# A nanobody against a Pseudomonas DUF1824 family protein

Target, the DUF1824 protein: MDTCQSFSTVEIKNLVFQHLCDCSPAQQVVFAACRVPFYACTRLRFGEPEDVLVVAELPNGILYFGEGDEGFGLGLPDGQGRLHCQGQYALALTQALSRAGFHR

Starting nanobody (VHH): QVQLVESGGGLVQTGDSLRLSCAASGRTFGILFLGWFRQAPGKERELVAAIVLRDGKPYYADFAKGRFTISRDNAKNMLYLRMSSLKPEDTAVYYCAALQAIPRGGRILYVEYWGQGTQVTVSS

Modelled complex:
């Protein structure tokens, strides 16, 4: 039953690094200041739960990586440990940071 | 809760050096980064350099690399920007800035602080 491939923590760290190379210096500072040890969280999208990996806690949202999306998104915590998806997901890191108010 | 006061700006000539200072005071626990931003008239505010306090690493905008050095004196709560090889395009108001994380009842409040700015003018 374990036929699906998922990203390891090392693979996600490498992917984040690759995406940071396309971020502006200001975006890199914000990410470096707000990054957290990666942890799993449940995202609600159209009421459906999905596991995502939190990579940073920004002033205005939780920045996560969605393995199924192969991309980043923003969520707001609901007080029960889940994230409500905010707008677009499956973004490049620079796009997700820009949507959080940290433009290139 | 945090106050940032810049100093050290002025009128200089192309090729000169200048050191900006920023005094941070108040409740400074939880600061995530300290940095310098600049804004020329009619342009967007842009990062010059910052130190992320978690790792102590400096970050520089491309135009600042090799010419500007950011440093911090924890004992004096001071942030410095040494600028060398100044050019007319470096003319701007330079702002000290901080981002602070404040625990509030199981949540984190994030607050931005900005100084009033110090003018740097580089003549030809």
């Amino acid at each position: 039953m374990d036929t699906c491939q998922s990203f390891s923590t090392v693979e996600i760290k490498n992917l984040v690094f690759q995406h940071l190379c396309d971020c502006s210096p200001a975006q890199q500072v914000v990410f470096a200041a707000c990054r957290v040890p990666f942890y799993a969280c449940t995202r609600l999208r159209f009421g459906e739960p999905e596991d995502v990996l939190v990579v940073a806690e920004l002033p205005n949202g939780i920045l996560y990586f969605g393995e199924g999306d192969e991309g980043f998104g923003l969520g707001l915590p609901d007080g029960q440990g889940r994230l409500h998806c905010q707008g677009q997901y499956a973004l490049a890191l620079t796009q997700a940071l820009s949507r959080a108010g940290f433009h290139r | 809760q945090v106050q940032l006061v810049e100093s050290g700006g002025g009128l200089v000539q192309t090729g000169d050096s200048l050191r900006l200072s920023c005094a941070a005071s108040g409740r400074t626990f939880g600061i995530l980064f300290l940095g310098w931003f600049r804004q020329a008239p009619g342009k967007e505010r842009e990062l010059v350099a910052a130190i992320v306090l978690r790792d102590g690493k400096p970050y520089y905008a491309d135009f600042a690399k090799g010419r500007f050095t950011i440093s911090r004196d924890n004992a004096k709560n001071m942030l410095y920007l040494r600028m060398s090889s100044l050019k007319p395009e470096d003319t701007a108001v330079y702002y000290c800035a901080a981002l602070q994380a404040i625990p509030r009842g199981g949540r984190i409040l994030y607050v931005e602080y900005w100084g009033q700015g110090t003018q740097v003018t580089v003549s030809s």

Numbering is sequential along each chain, not an antibody scheme, and residues are the binder's unless marked "target". Structures and binding changes alike come from computation, not from lab measurements.

The starting site has two parts. A largely nonpolar helix face (target P25, A26, Q28, V29, A32 and A33) meets F33 from CDR1, framework L47, and A50, V52 and Y59 from CDR2, with R54 reaching target R35 just beyond. At a strand and its adjoining loop, Y110 from CDR3 meets target E57, L58 and P59.

## The helix face and its flanks

Step 1 is L32Y+Y59E. L32 in CDR1 grazes target A33 and C34, while Y59 lies across target Q28, V29 and A32. With these substitutions, binding should weaken sharply. The variant cannot be placed reliably, plausibly because a charge makes a poor replacement for a ring covering valine and alanine.

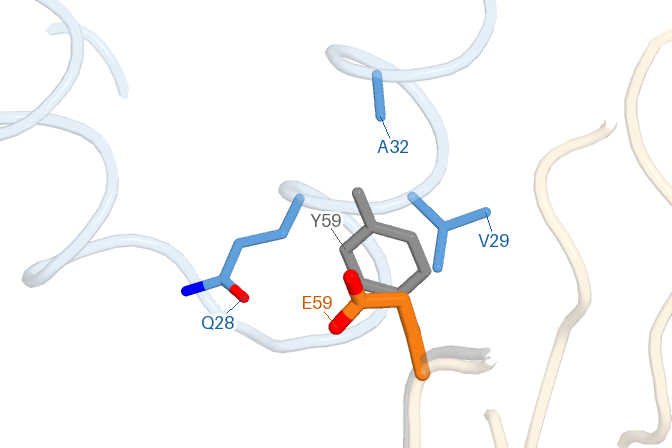
Y59E overlaid on the earlier pose, with the old side chain gray, the new one orange, and target Q28, V29 and A32 blue. Here and below, any dashes link polar atoms that lie close in one sampled model; only those that persist from model to model count as bonds in the text.

Step 2, R54G+Y59L, changes the same tyrosine along with R54, which hydrogen-bonds to the backbone of target R35 despite their like charges. Introduced into the starting design, the pair produces a large predicted loss in binding. No dependable pose emerges. Leucine keeps position 59 nonpolar, so the missing ring, the missing arginine or both may be responsible.

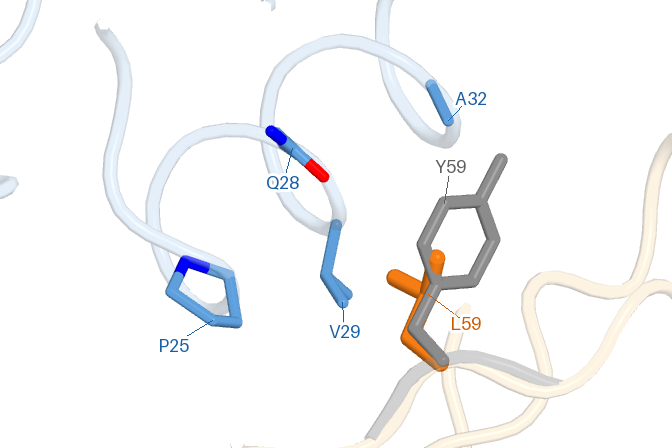
Y59L overlaid on the earlier pose, beside target P25, Q28, V29 and A32.

Step 3 is L32K+F33Y+Y110D. Next to L32, F33 rests on target V29; Y110 hydrogen-bonds to the backbone of target E57 and leans on target L58 and P59. Adding all three should make binding much weaker. The geometry is uncertain, but aspartate could be repelled by target E57.

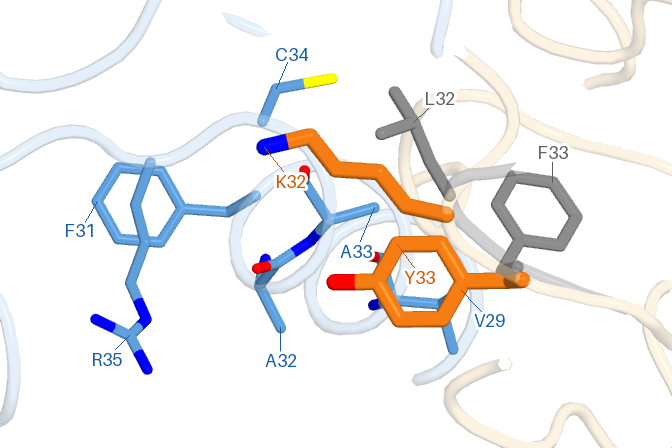
L32K+F33Y overlaid on the earlier pose, near target V29, A33 and C34.

Step 4, R54K+D55Y+Y110R, replaces both backbone-bonding residues and D55 in CDR2, which brushes target R35. In the prediction, this renders the binder far less sticky. Without a trustworthy pose, I can only suspect that disturbing both parts of the site at once is costly.

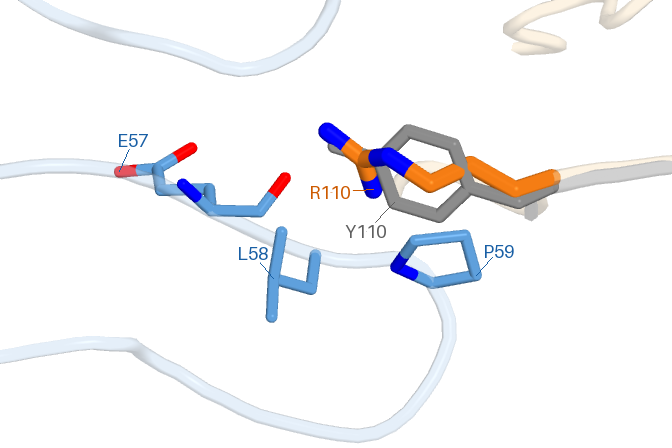
Y110R overlaid on the earlier pose, beside target E57, L58 and P59.

Step 5, L32F+F33V, alters the CDR1 neighbours that meet target A33, C34 and V29. This variant is dropped, as it is predicted to bind worse. Its placement is unclear, though valine may be too short to cover target V29 as a ring does.

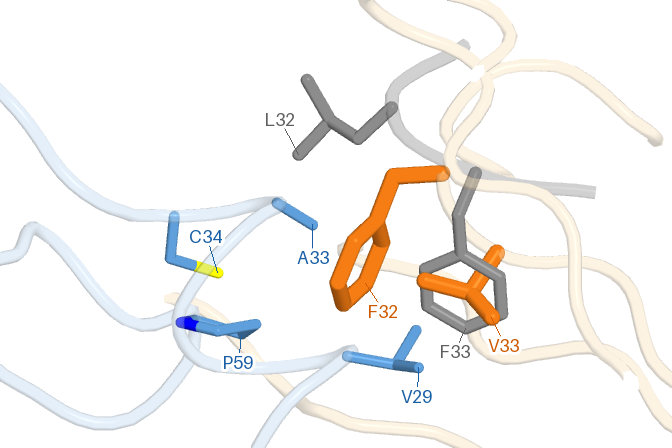
L32F+F33V with target V29, A33, C34 and P59.

## CDR1 and CDR3

Step 6 is F33Y+L109D. F33 sits on target V29, whereas L109 in CDR3 has no consistent contact. With both applied, binding should strengthen, making this the best design so far. Y33 still covers target V29 and D109 finds no steady partner, so the contacts explain neither the gain nor which substitution supplies it.

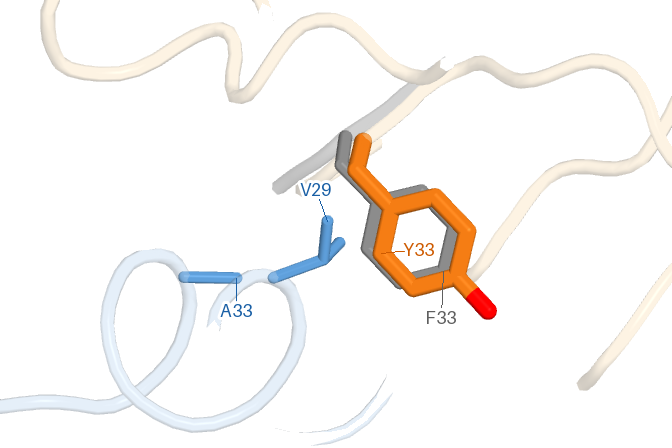
F33Y beside target V29 and A33.

Step 7, P103D, changes a CDR3 proline with no lasting target contact. Introduced into the best design so far, it produces a predicted loss in binding. Aspartate makes no lasting contact either; perhaps proline's restricted backbone helps shape the loop.

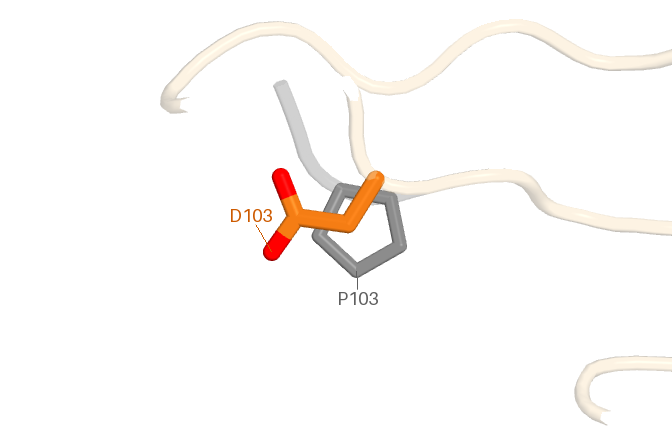
P103D, with no target residue near enough to draw.

Step 8, L32E+Y110R, swaps the leucine bordering target A33 and C34 and the tyrosine against target E57 to P59. Adding the pair should make binding far weaker. There is no reliable pose to inspect, but glutamate may be unwelcome beside the nonpolar end of the helix.

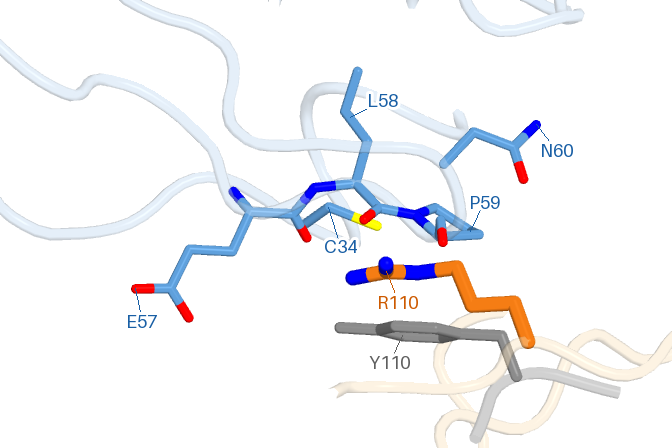
Y110R overlaid on the earlier pose, near target C34, E57, L58 and P59.

Step 9 is L32V+R54P+Y110T. L32 skims the helix end, R54 now bonds to the backbones of target A32 and R35, and Y110 holds the strand. The trio is expected to leave the binder much less sticky. The new contacts are uncertain, but proline cannot donate arginine's hydrogen bonds, and threonine may fall short of target E57.

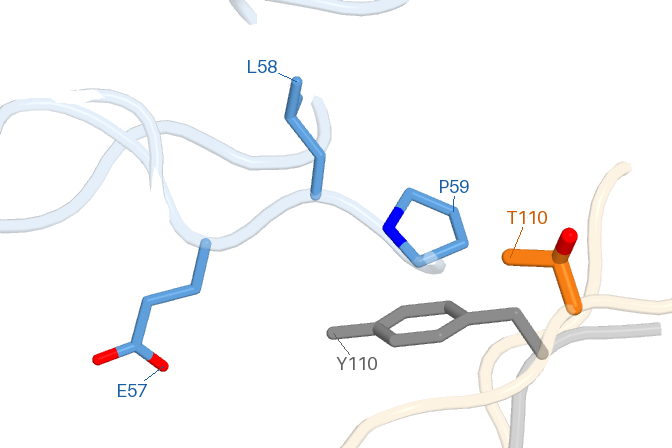
Y110T beside target E57, L58 and P59.

Step 10, Y110R+E112L, changes the strand-contacting tyrosine and E112, a CDR3 residue without a steady partner. This variant is discarded, with far worse predicted binding. It has no convincing pose. Both substitutions make CDR3 more positive, which might alter how the loop sits.

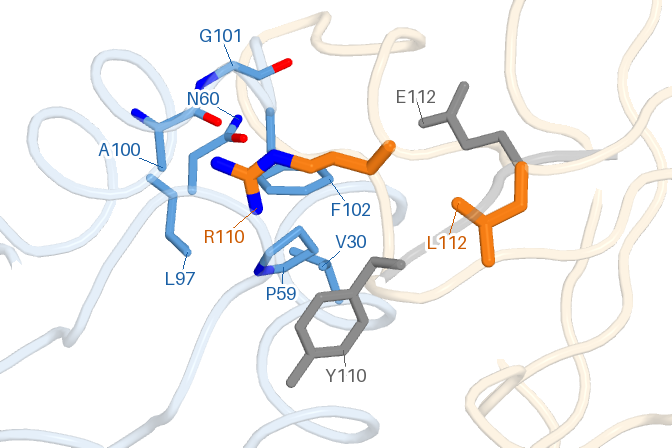
Y110R+E112L overlaid on the earlier pose, near target P59, N60 and F102.

## The end of the target helix

Step 11 is L32E+A50D+R54G. L32 lightly meets target A33 and C34, A50 sits against target V29, and R54 bonds to the target backbone. When these are applied, binding should weaken greatly. The binder cannot be positioned with confidence; two acids facing nonpolar surface, plus lost hydrogen bonds, offer several possible causes.

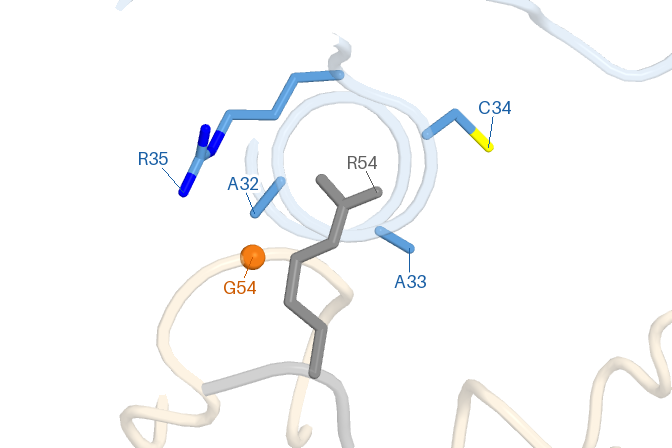
R54G overlaid on the earlier pose, beside target A32, A33, C34 and R35.

Step 12, L32V+A50S+R54P, puts uncharged residues at those same contacts. In the best design so far, it produces a large computed loss in binding. Again the pose is unresolved. Added acids are evidently not needed for a loss here, and removal of R54 is one shared suspect.

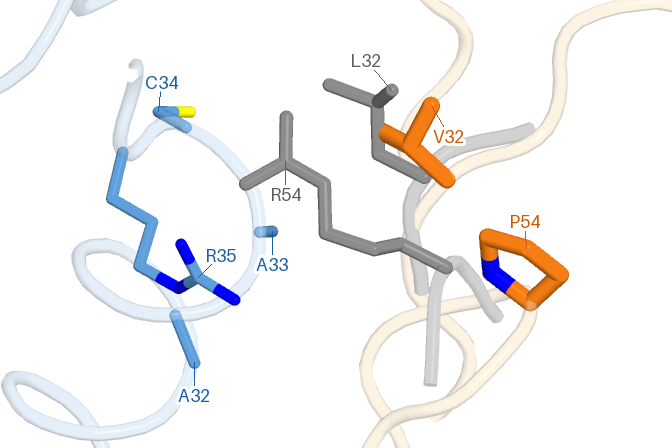
L32V+R54P overlaid on the earlier pose, beside target A32, A33, C34 and R35.

Step 13, L32S+L99S, replaces the leucine at the helix end and a CDR3 leucine resting on target P59. Adding the two serines should make binding much weaker. No clear pose results, possibly because small polar side chains leave these nonpolar patches uncovered.

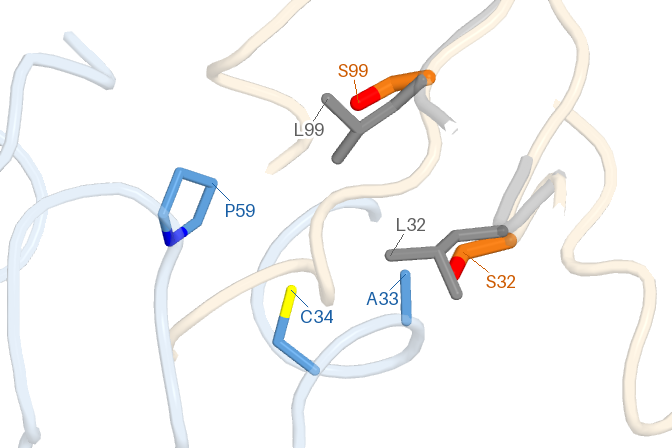
L32S+L99S overlaid on the earlier pose, near target A33, C34 and P59.

## The target strand and nearby loops

Step 14 is Y110R alone, replacing the ring that lies on target L58 and P59 and bonds to target E57's backbone. As modelled, it renders the binder stickier, and it is carried forward. Arginine keeps the backbone bond and the target P59 contact while adding packing and a salt bridge with target E57, the likely source of the gain. Y33 also reaches target A33. Steps 8 and 10 share this parent, so their losses point to L32E and E112L, at least alongside R110.

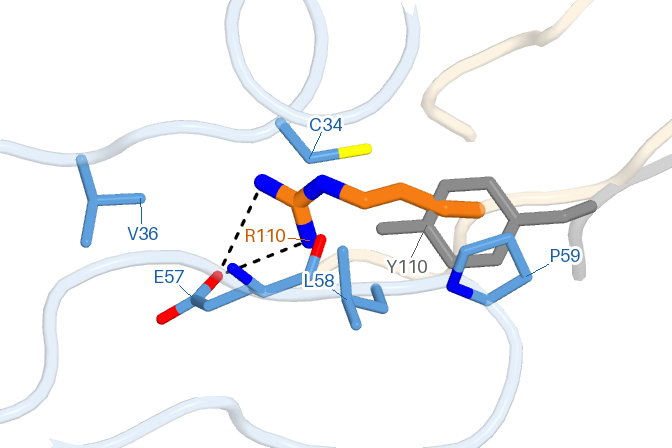
Y110R with target C34, V36, E57, L58 and P59.

Step 15, E112V, changes a glutamate that now just grazes target F102. This variant is set aside, as it is predicted to bind far worse. It cannot be placed dependably, and so faint a contact does not explain so large a loss; loop shape or charge may matter.

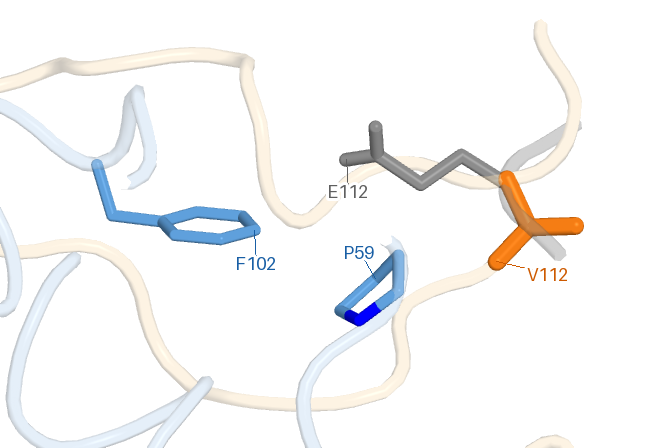
E112V overlaid on the earlier pose, near target P59 and F102.

Step 16, F29D+E112I, replaces that same glutamate and F29, a CDR1 residue with no regular target contact. With both applied, binding should strengthen, and this becomes the best design so far. I112 settles against target F102, while D29 has no steady partner. Hydrophobicity alone is a poor explanation, given the losses with leucine and valine at 112. Isoleucine's shape may fit better, or D29 may make up for the removed negative charge.

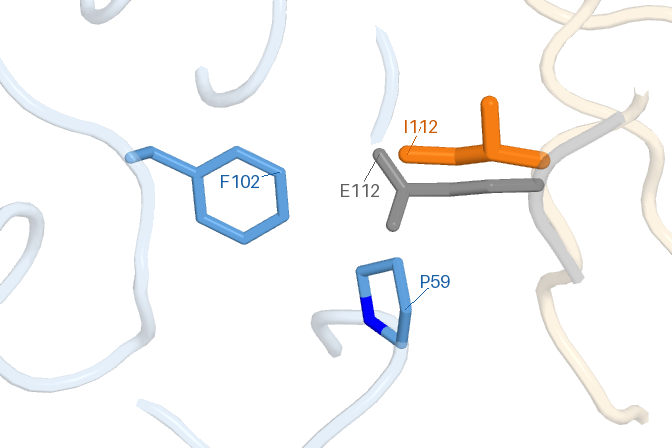
E112I beside target P59 and F102.

Step 17 is Y33F+I102G+R110K. Y33 covers target V29 and A33, I102 in CDR3 lacks a stable contact, and R110 forms the salt bridge with target E57. Introduced together, they produce a predicted gain in binding, and all are kept. F33 retains the helix contacts. K110 loses the salt bridge but keeps the backbone bond and lies against target C34 and P59. Meanwhile R107 gains a hydrogen bond to target Y39 and packing with target E57 and I62. Glycine may let CDR3 rearrange, though its effect is not isolated.

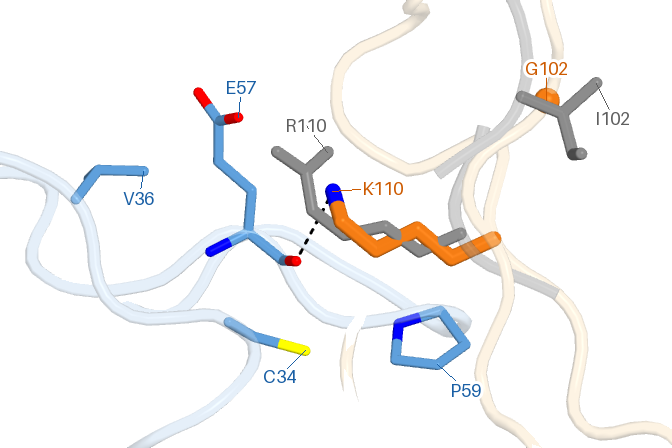
R110K+I102G with target C34, V36, E57 and P59.

Step 18 is V52I+K110L. V52 nestles among target V29, A32 and A33, and K110 bonds to target E57's backbone. Adding the pair should make binding far weaker, so it is not kept. I52 touches the same residues, but L110 retains only target P59. R107 also loses target Y39 and I62, and I108 loses target L58. Leucine's side chain cannot hydrogen-bond, which probably loosens CDR3, although the bulkier I52 could contribute.

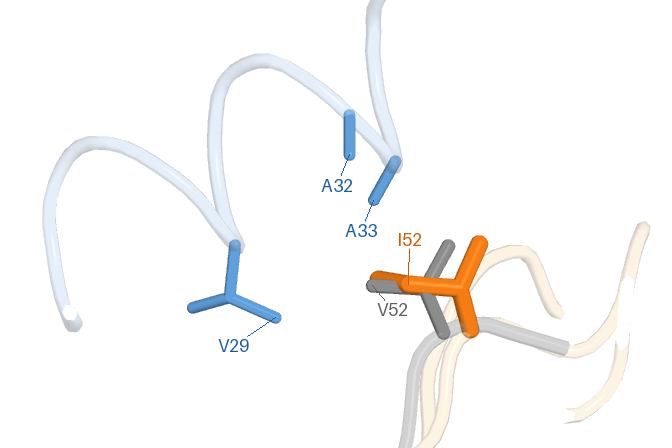
V52I beside target V29, A32 and A33.

## The whole interface

The best design overall comes from step 17 and is predicted, with a confident interface, to bind far better than the start. It carries F29D+I102G+L109D+Y110K+E112I, with position 33 back to phenylalanine.

Final sequence: QVQLVESGGGLVQTGDSLRLSCAASGRTDGILFLGWFRQAPGKERELVAAIVLRDGKPYYADFAKGRFTISRDNAKNMLYLRMSSLKPEDTAVYYCAALQAGPRGGRIDKVIYWGQGTQVTVSS

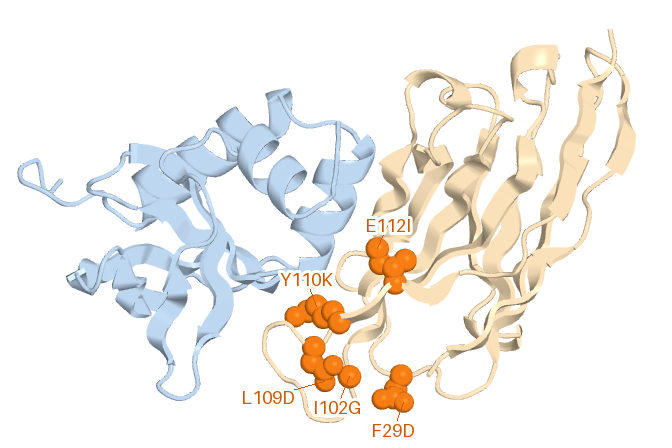
The final complex, with the target pale blue, the binder pale orange and side chains differing from the start as orange spheres.

On the target helix, the predictions favor nonpolar cover: a ring at 33, compact A50 and V52, and L47 and Y59. They also favor keeping L32, L99 and the backbone-bonding R54, although these are only ever changed in combinations.

At the strand, they favor a long hydrogen-bond donor at 110, preferably lysine or arginine, reaching target E57's backbone. Around it, R107 engages target Y39, I108 lies against target L58, G61, I62 and P77, and I112 meets target F102, a choice supported only together with D29.

The predictions argue against acids facing the helix, short or purely aliphatic residues at 110, leucine or valine at 112, and aspartate in place of P103.